# Editing a minibinder against a Rhizobium Immunity protein 63 domain-containing protein

Target, the Immunity protein 63 domain-containing protein from Rhizobium (possibly a single domain of it): MPKIIDDLVYFLERQVDGKYQIEGEHGLADLGNTVPGFGDRITLTIHNAGISIMEVVGRHFVRHYDEASDSEWIAWFIIVQSIDLPEADDLFDVINEHYRRWVRAHPDE

Starting binder: SPAQAVLDMFENAPDDEISVEAKVAGIKFLRDLVRENPGDPELKSVILGLWEEAKARVERDGDPEMRFVFRQANLFLRNMQ

This is the structural model for those sequences.
């Protein structure tokens, strides 16, 4: 019986040269057991200094059988595109303040 | 040029000699230039150089700060087409 691997969500962004960059790999549970939908925004902060905002522009549900390991891979590939929002710095301030408060409340994590 | 100086910083400085805040400030400076000058071929050449440098750094060691730079450079180039 094939082993099933079915809890992975990949975020991919197409580069100007046509190749895909992996922007993230998460377990489904880490995303609250949901897969981002078209038009959803994925916001990443960089060391409390900067922010990247990406928008979901596509979703691929993929089933792949790997003969060598006798396993079946079931994953979501979420296609994202970075966007430039004029309000990004204000959004970063809100997110960063919330993150700082969370870290102080959970110091052993 | 000031844009070239930002590229020179990324190309020449060791990773641990530039703060993440300086990297973000450089990116924000380039962002403002791209917003105001999307058709400037010299600026586009600088951004392409940054894209190439960041791509190489990401492929070499997967540095999260350079992934941020790479995403931004890719975004800038897309906005300059």
């Amino acid at each position: 019986m094939p082993k099933i691997i079915d809890d992975l969500v990949y975020f991919l962004e197409r580069q100007v040269d046509g190749k895909y960059q992996i922007e993230g790999e998460h377990g489904l549970a880490d995303l609250g057991n949901t897969v981002p939908g078209f038009g959803d925004r994925i916001t990443l902060t960089i060391h409390n200094a900067g922010i990247s905002i990406m928008e979901v522009v596509g979703r691929h549900f993929v089933r792949h059988y790997d003969e060598a390991s006798d396993s079946e891979w079931i994953a979501w590939f979420i296609i994202v595109q970075s966007i430039d929002l004029p309000e990004a710095d204000d959004l970063f301030d809100v997110i960063n303040e919330h993150y700082r408060r969370w870290v102080r409340a959970h110091p052993d994590e | 040029s000031p844009a070239q100086a930002v590229l020179d910083m990324f190309e020449n400085a060791p990773d641990d000699e530039i703060s993440v805040e300086a990297k973000v400030a450089g990116i924000k400076f380039l962002r403002d230039l791209v917003r105001e000058n999307p058709g400037d071929p010299e600026l586009k050449s600088v951004i392409l150089g940054l894209w190439e440098e960041a791509k190489a750094r990401v492929e070499r060691d997967g540095d999260p700060e350079m992934r941020f730079v790479f995403r931004q450079a890719n975004l800038f180039l897309r906005n300059m087409q």

All structures and binding outcomes here are computer predictions, not measurements.

## Helix 4 and the target's strands

Trial 1, F70D+R78Q, left predicted binding about the same, so the starting binder remained the template, the design that later edits built on. In binder helix 4, Phe70 had rested against target Gln15 and Gln21, whereas Asp70 hydrogen-bonded to Gln15. Gln78 gave up the arginine's salt bridge to target Glu13 but kept a hydrogen bond to the Ser82 backbone. Binder Arg67 picked up Glu13, perhaps compensating.

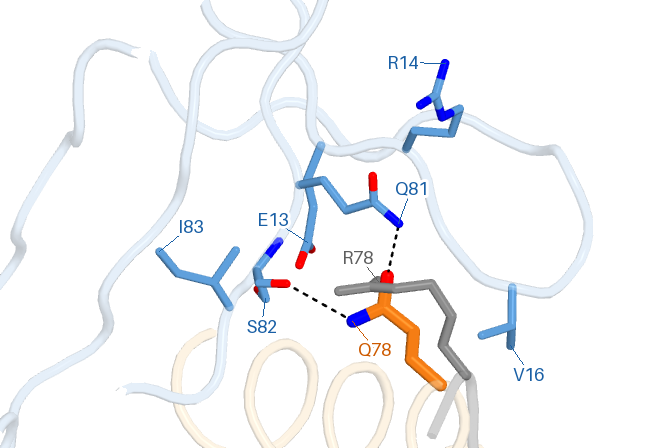
R78Q near target Glu13, Gln81 and Ser82, with the old side chain gray, the new one orange and target residues blue. Here and below, any dashes link polar atoms that lie close in one sampled model; the discussion ignores those that don't recur across predictions.

In trial 2, V58F+R78E brought a large predicted loss. Val58, in binder helix 3, had only grazed target Gln21, and the variant could not be placed reliably. Since neutral glutamine had been tolerated at 78, repulsion between Glu78 and target Glu13 was a plausible cause, although the bulky Phe58 could also have interfered.

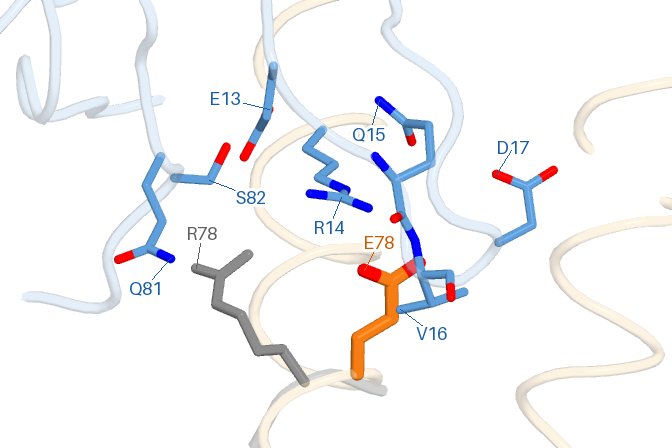
R78E overlaid on the template's pose, near target Glu13, Gln81 and Ser82.

Trial 3, L75M, was predicted to bind more tightly and became the template. Like the leucine, Met75 lay against target Ser82, Ile83 and Asp84, so the gain may have come from a flexible, unbranched chain fitting that surface better. Binder Arg31 also settled against target Asp84, while binder Lys28 lost its salt bridge to Asp89.

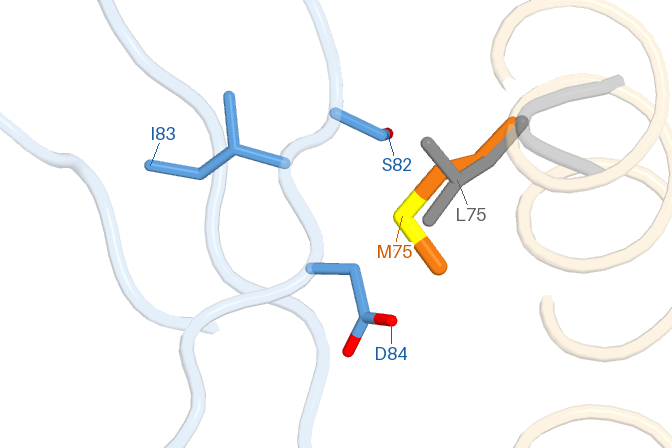
L75M beside target Ser82, Ile83 and Asp84.

With P64N+N74Q in trial 4, the modelled interaction got much weaker. Binder position 64 only brushed target Ile46 before and after. Asn74 had hydrogen-bonded to the backbone of target Arg14 and Val16, and the longer Gln74 held only Val16. That suggested a need for precise reach, though replacing the proline might also have disturbed helix 4.

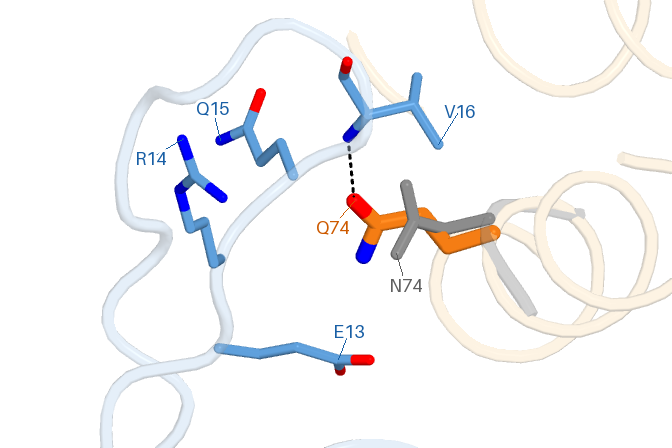
N74Q beside target Arg14, Gln15 and Val16.

## Helix 2 and its neighbours across the interface

Trial 5, R35Y+L77K, was predicted to impair binding severely. Arg35, in binder helix 2, had formed a salt bridge with target Asp84 and a hydrogen bond to the Leu85 backbone, while binder Leu77 had covered target Val16. No dependable bound arrangement emerged. Tyrosine lacks the charge that suits aspartate, and lysine is a poor partner for valine, so either edit could have been responsible.

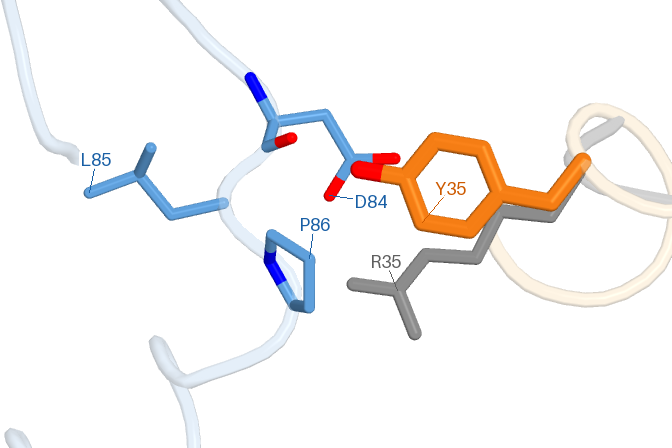
R35Y overlaid on the template's pose, near target Asp84, Leu85 and Pro86.

E21Y+R35G, in trial 6, was predicted to bind far more weakly. Binder Glu21 had hardly reached target Ala49, and neither new residue held a lasting contact. Binder Arg31 took over the salt bridge to target Asp84, evidently without rescuing the design. Losing Arg35 was the common thread with trial 5, though glycine can also destabilize a helix.

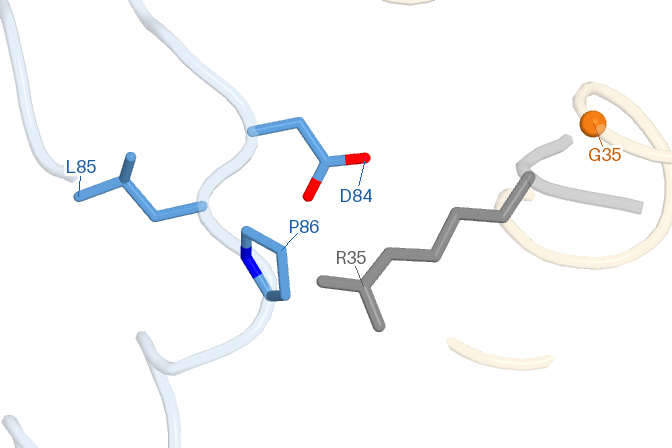
R35G near target Asp84, Leu85 and Pro86.

Trial 7, F70Q+M75L, made little predicted difference and was not carried forward. Gln70 exchanged the ring's contacts with target Gln15 and Gln21 for a hydrogen bond to Gln15, and Leu75 touched the same residues as methionine. Binder Trp51 also gained a hydrogen bond to target Gln15. These new bonds may have offset the return to leucine.

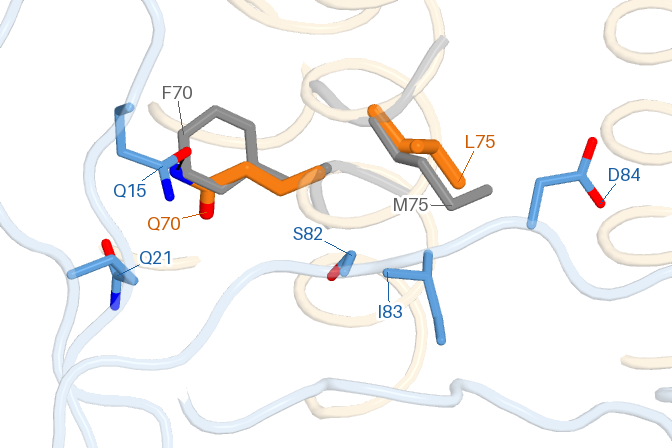
M75L and F70Q with target Gln15, Gln21, Ser82, Ile83 and Asp84.

A large predicted loss followed V24H+E65D in trial 8. Binder Val24 had fitted against target Ala49 and Gly50, and the bigger His24 instead hydrogen-bonded to the Ala49 backbone. Binder Glu65 had touched target Ile46 and hydrogen-bonded to His47, but the shorter Asp65 engaged neither. Binder Val20 also left His47, suggesting a poorer fit along this edge.

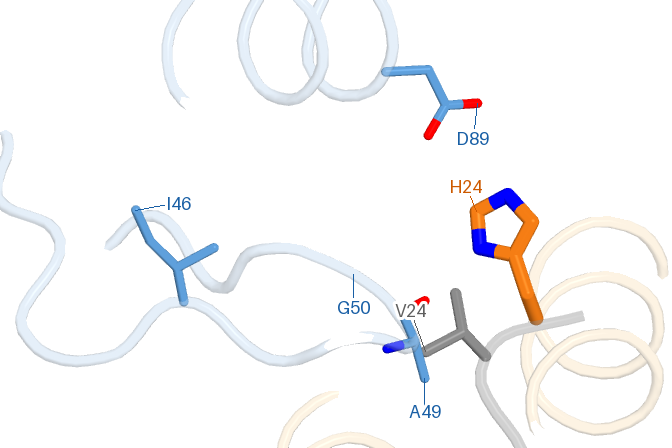
V24H near target Ile46, Ala49 and Gly50.

In trial 9, R31G+R71D was predicted to weaken binding. Gly31 lost the arginine's contact with target Asp84 and its salt bridge to Asp89. In binder helix 4, Arg71 had paired with target Glu23 and hydrogen-bonded to Ser52, whereas Asp71 put a negative charge near Glu13 and Glu23. Both edits probably worsened the match to this acidic surface.

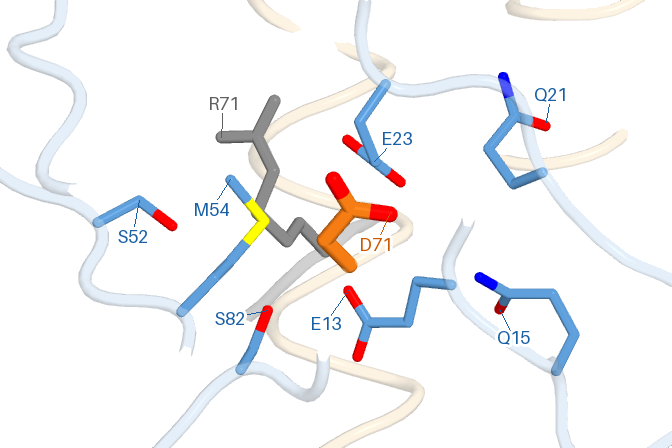
R71D among target Glu13, Glu23, Ser52 and Met54.

## The target's Glu13 to Glu23 stretch

Trial 10, E36A+F70R, was predicted to improve binding and became the template, retaining Met75. Binder position 36, in helix 2, stayed clear of the target. Arg70 replaced the phenylalanine's nonpolar contacts with a salt bridge to target Glu23 and hydrogen bonds to Gln21 and the Ile22 backbone, while still lying along Gln21. This made a long, positive side chain the likelier source of the gain, although removing Glu36's negative charge may have helped.

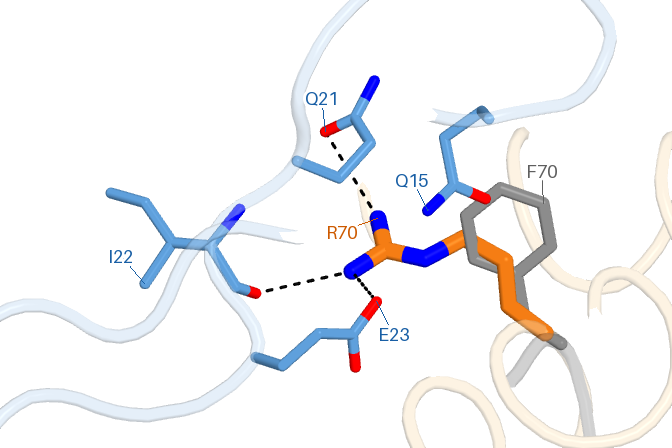
F70R beside target Gln15, Gln21, Ile22 and Glu23.

For R70H+N74H, in trial 11, the modelled interaction became far weaker. His70 hydrogen-bonded to target Gln15 but lost the arginine's links to Ile22 and Glu23. His74 kept the backbone bonds to target Arg14 and Val16 and also pressed against Glu13. The missing salt bridge may have contributed, and the larger ring at 74 may have fitted poorly despite its bonds.

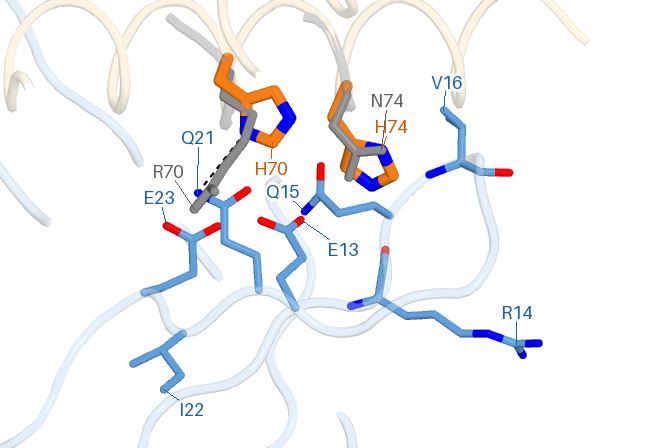
N74H and R70H along target Glu13 to Val16 and Gln21 to Glu23.

N74T alone gave a predicted loss in trial 12. Thr74 touched target Glu13 and hydrogen-bonded to Gln15, but no longer bonded to the Arg14 and Val16 backbone. This isolated position 74 as important. Together with the glutamine and histidine variants, it suggested that asparagine offered both suitable bonding groups and the size to fit.

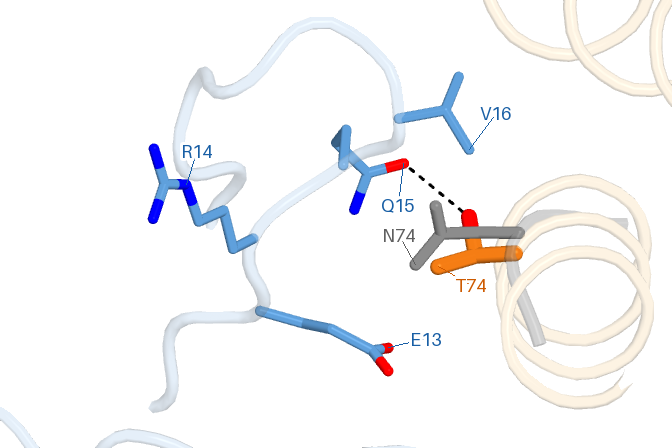
N74T beside target Glu13, Arg14, Gln15 and Val16.

Trial 13, N74S+M75I, was predicted to bind much more weakly. The short Ser74 only skimmed target Gln15 and lost the backbone bonds. Branched Ile75 still met target Ser82 and Ile83 but not Asp84, and binder Arg70 lost its bond to the Ile22 backbone. The shorter side chains seemed to loosen the middle of helix 4's hold.

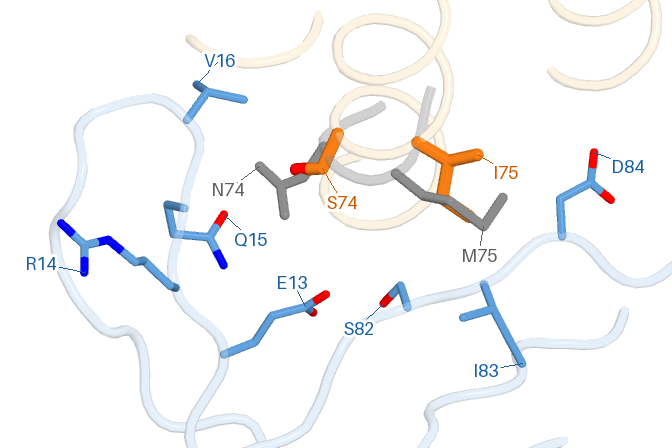
M75I and N74S with target Arg14 to Val16 and Ser82 to Asp84.

## The rim and the face around target Ser52

L33R left the modelled interaction essentially unchanged in trial 14, and the template stayed. Neither side chain at this position in binder helix 2 engaged the target. Extra positive charge apparently offered little without an acidic partner in reach.

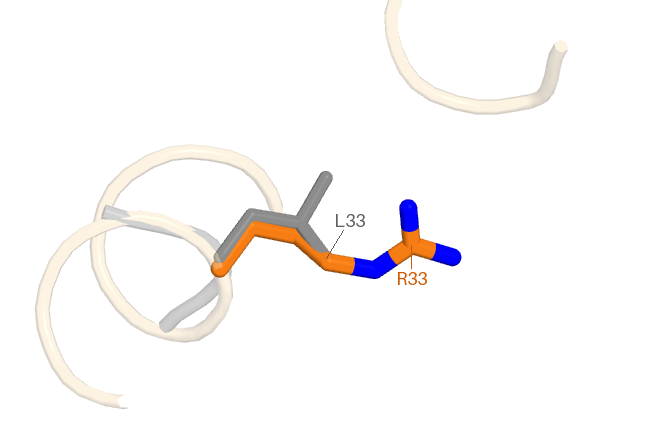
L33R, with no target residue near enough to draw.

Trial 15, N79Q, brought no clear predicted gain or loss and was set aside. Asn79, near the end of binder helix 4, had just brushed target Asp84, and the longer glutamine reached it with a hydrogen bond. A bond at the rim may do little more than replace one to water.

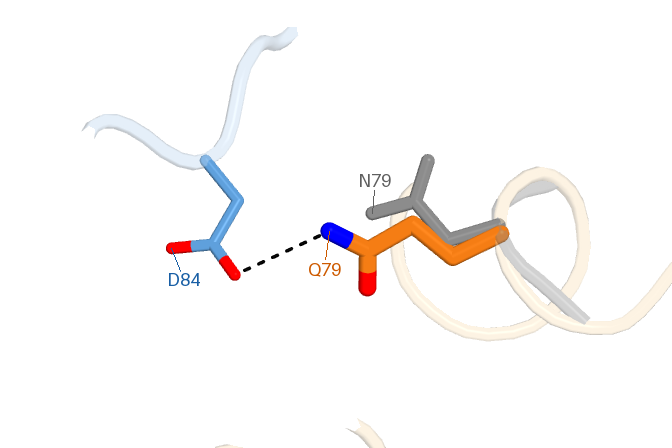
N79Q beside target Asp84.

With Q72H in trial 16, predicted binding held roughly level, and Gln72 was retained. Binder His72 preserved the glutamine's hydrogen bond to target Ser52 and added one to the Ile51 backbone. Either polar side chain seemed to serve here.

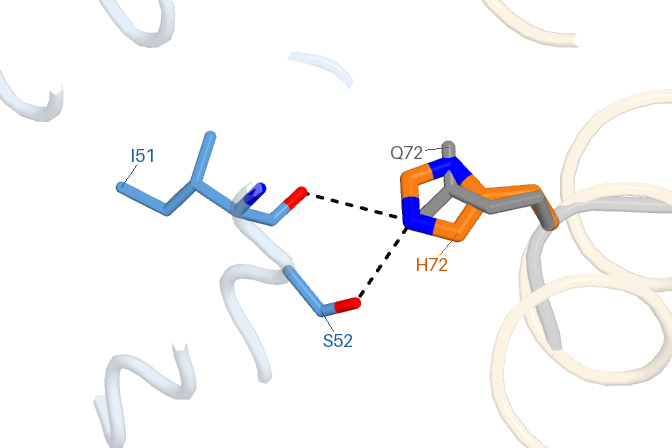
Q72H beside target Ile51 and Ser52.

Trial 17, R71F+N74T, produced a large predicted loss. Binder Arg71 had lain across target Glu23, Ser52 and Met54, and Asn74 had held the Arg14 and Val16 backbone. The variant's position on the target was too uncertain to assign contacts. It fared worse than N74T alone, which suggested a further cost from phenylalanine's inability to make the Glu23 salt bridge or the Ser52 hydrogen bond.

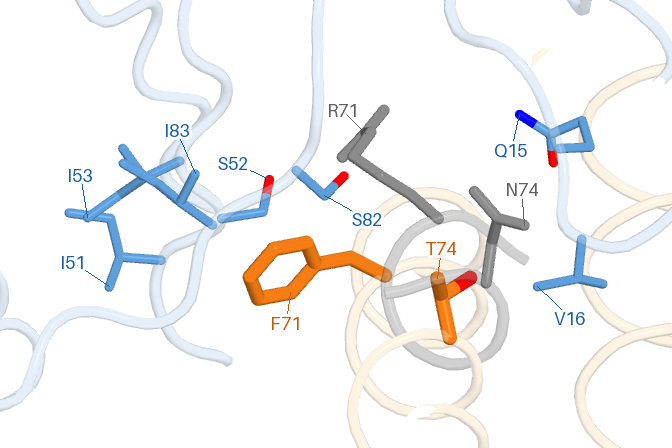
R71F and N74T with target Gln15, Val16, Ser52 and Ser82.

In trial 18, P64F+E65N was about neutral for predicted binding and was not kept. At the start of binder helix 4, both positions gave up contact with target Ile46, and Asn65 only grazed His47. Binder Arg67 gained a salt bridge to target Glu25, possibly compensating. Neither Pro64 nor Glu65 appeared essential, which cast more suspicion on N74Q and V24H in the earlier pairs.

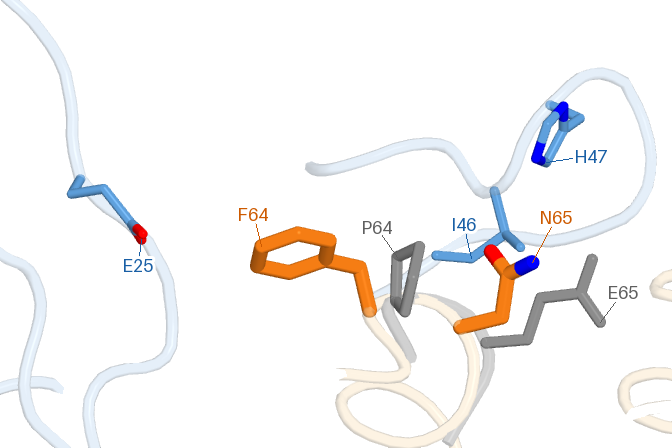
E65N and P64F near target Glu25, Ile46 and His47.

## The resulting interface

The best design was the template from trial 10, carrying E36A+F70R+L75M. It was predicted to bind far more tightly than the starting binder, with a confidently modelled interface.

Final binder: SPAQAVLDMFENAPDDEISVEAKVAGIKFLRDLVRANPGDPELKSVILGLWEEAKARVERDGDPEMRFVRRQANMFLRNMQ

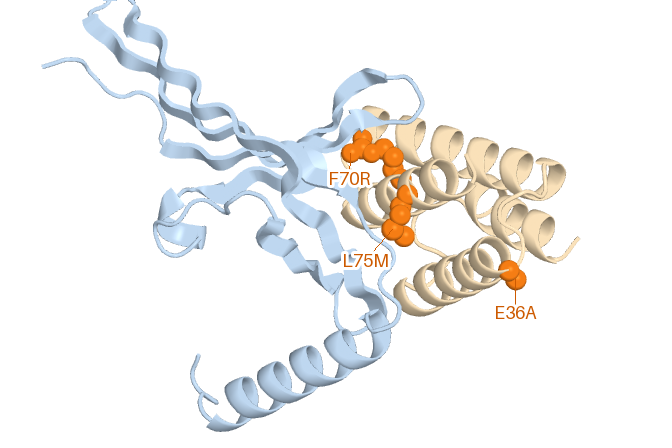
The whole final complex, with the target pale blue, the binder pale orange and side chains that differ from the start as orange spheres.

The predictions favored a binder that met the target's acidic residues with long, positive side chains: Arg70 and Arg71 at Glu23, Arg35 at Asp84, and Lys28 and Arg31 at Asp89. Binder Arg78 paired with target Glu13, though glutamine was tolerated there. Most of this evidence came from paired edits, so individual contributions remained uncertain.

Single edits gave the clearest preferences: asparagine at binder position 74, against the target's Arg14 and Val16 backbone, and flexible methionine at 75, over target Ser82 to Asp84. Binder Val24 at target Ala49 and Gly50, and Leu77 at target Val16, appeared best kept nonpolar. Binder Val20, Trp51 and Phe68 added contacts but were never varied.

The predictions argued against acidic residues at binder positions 71 and 78, removing Arg35, an aromatic ring at 71, and the larger or smaller replacements tried at 74. Added charge away from the interface and extra hydrogen bonds at its rim brought no clear predicted benefit.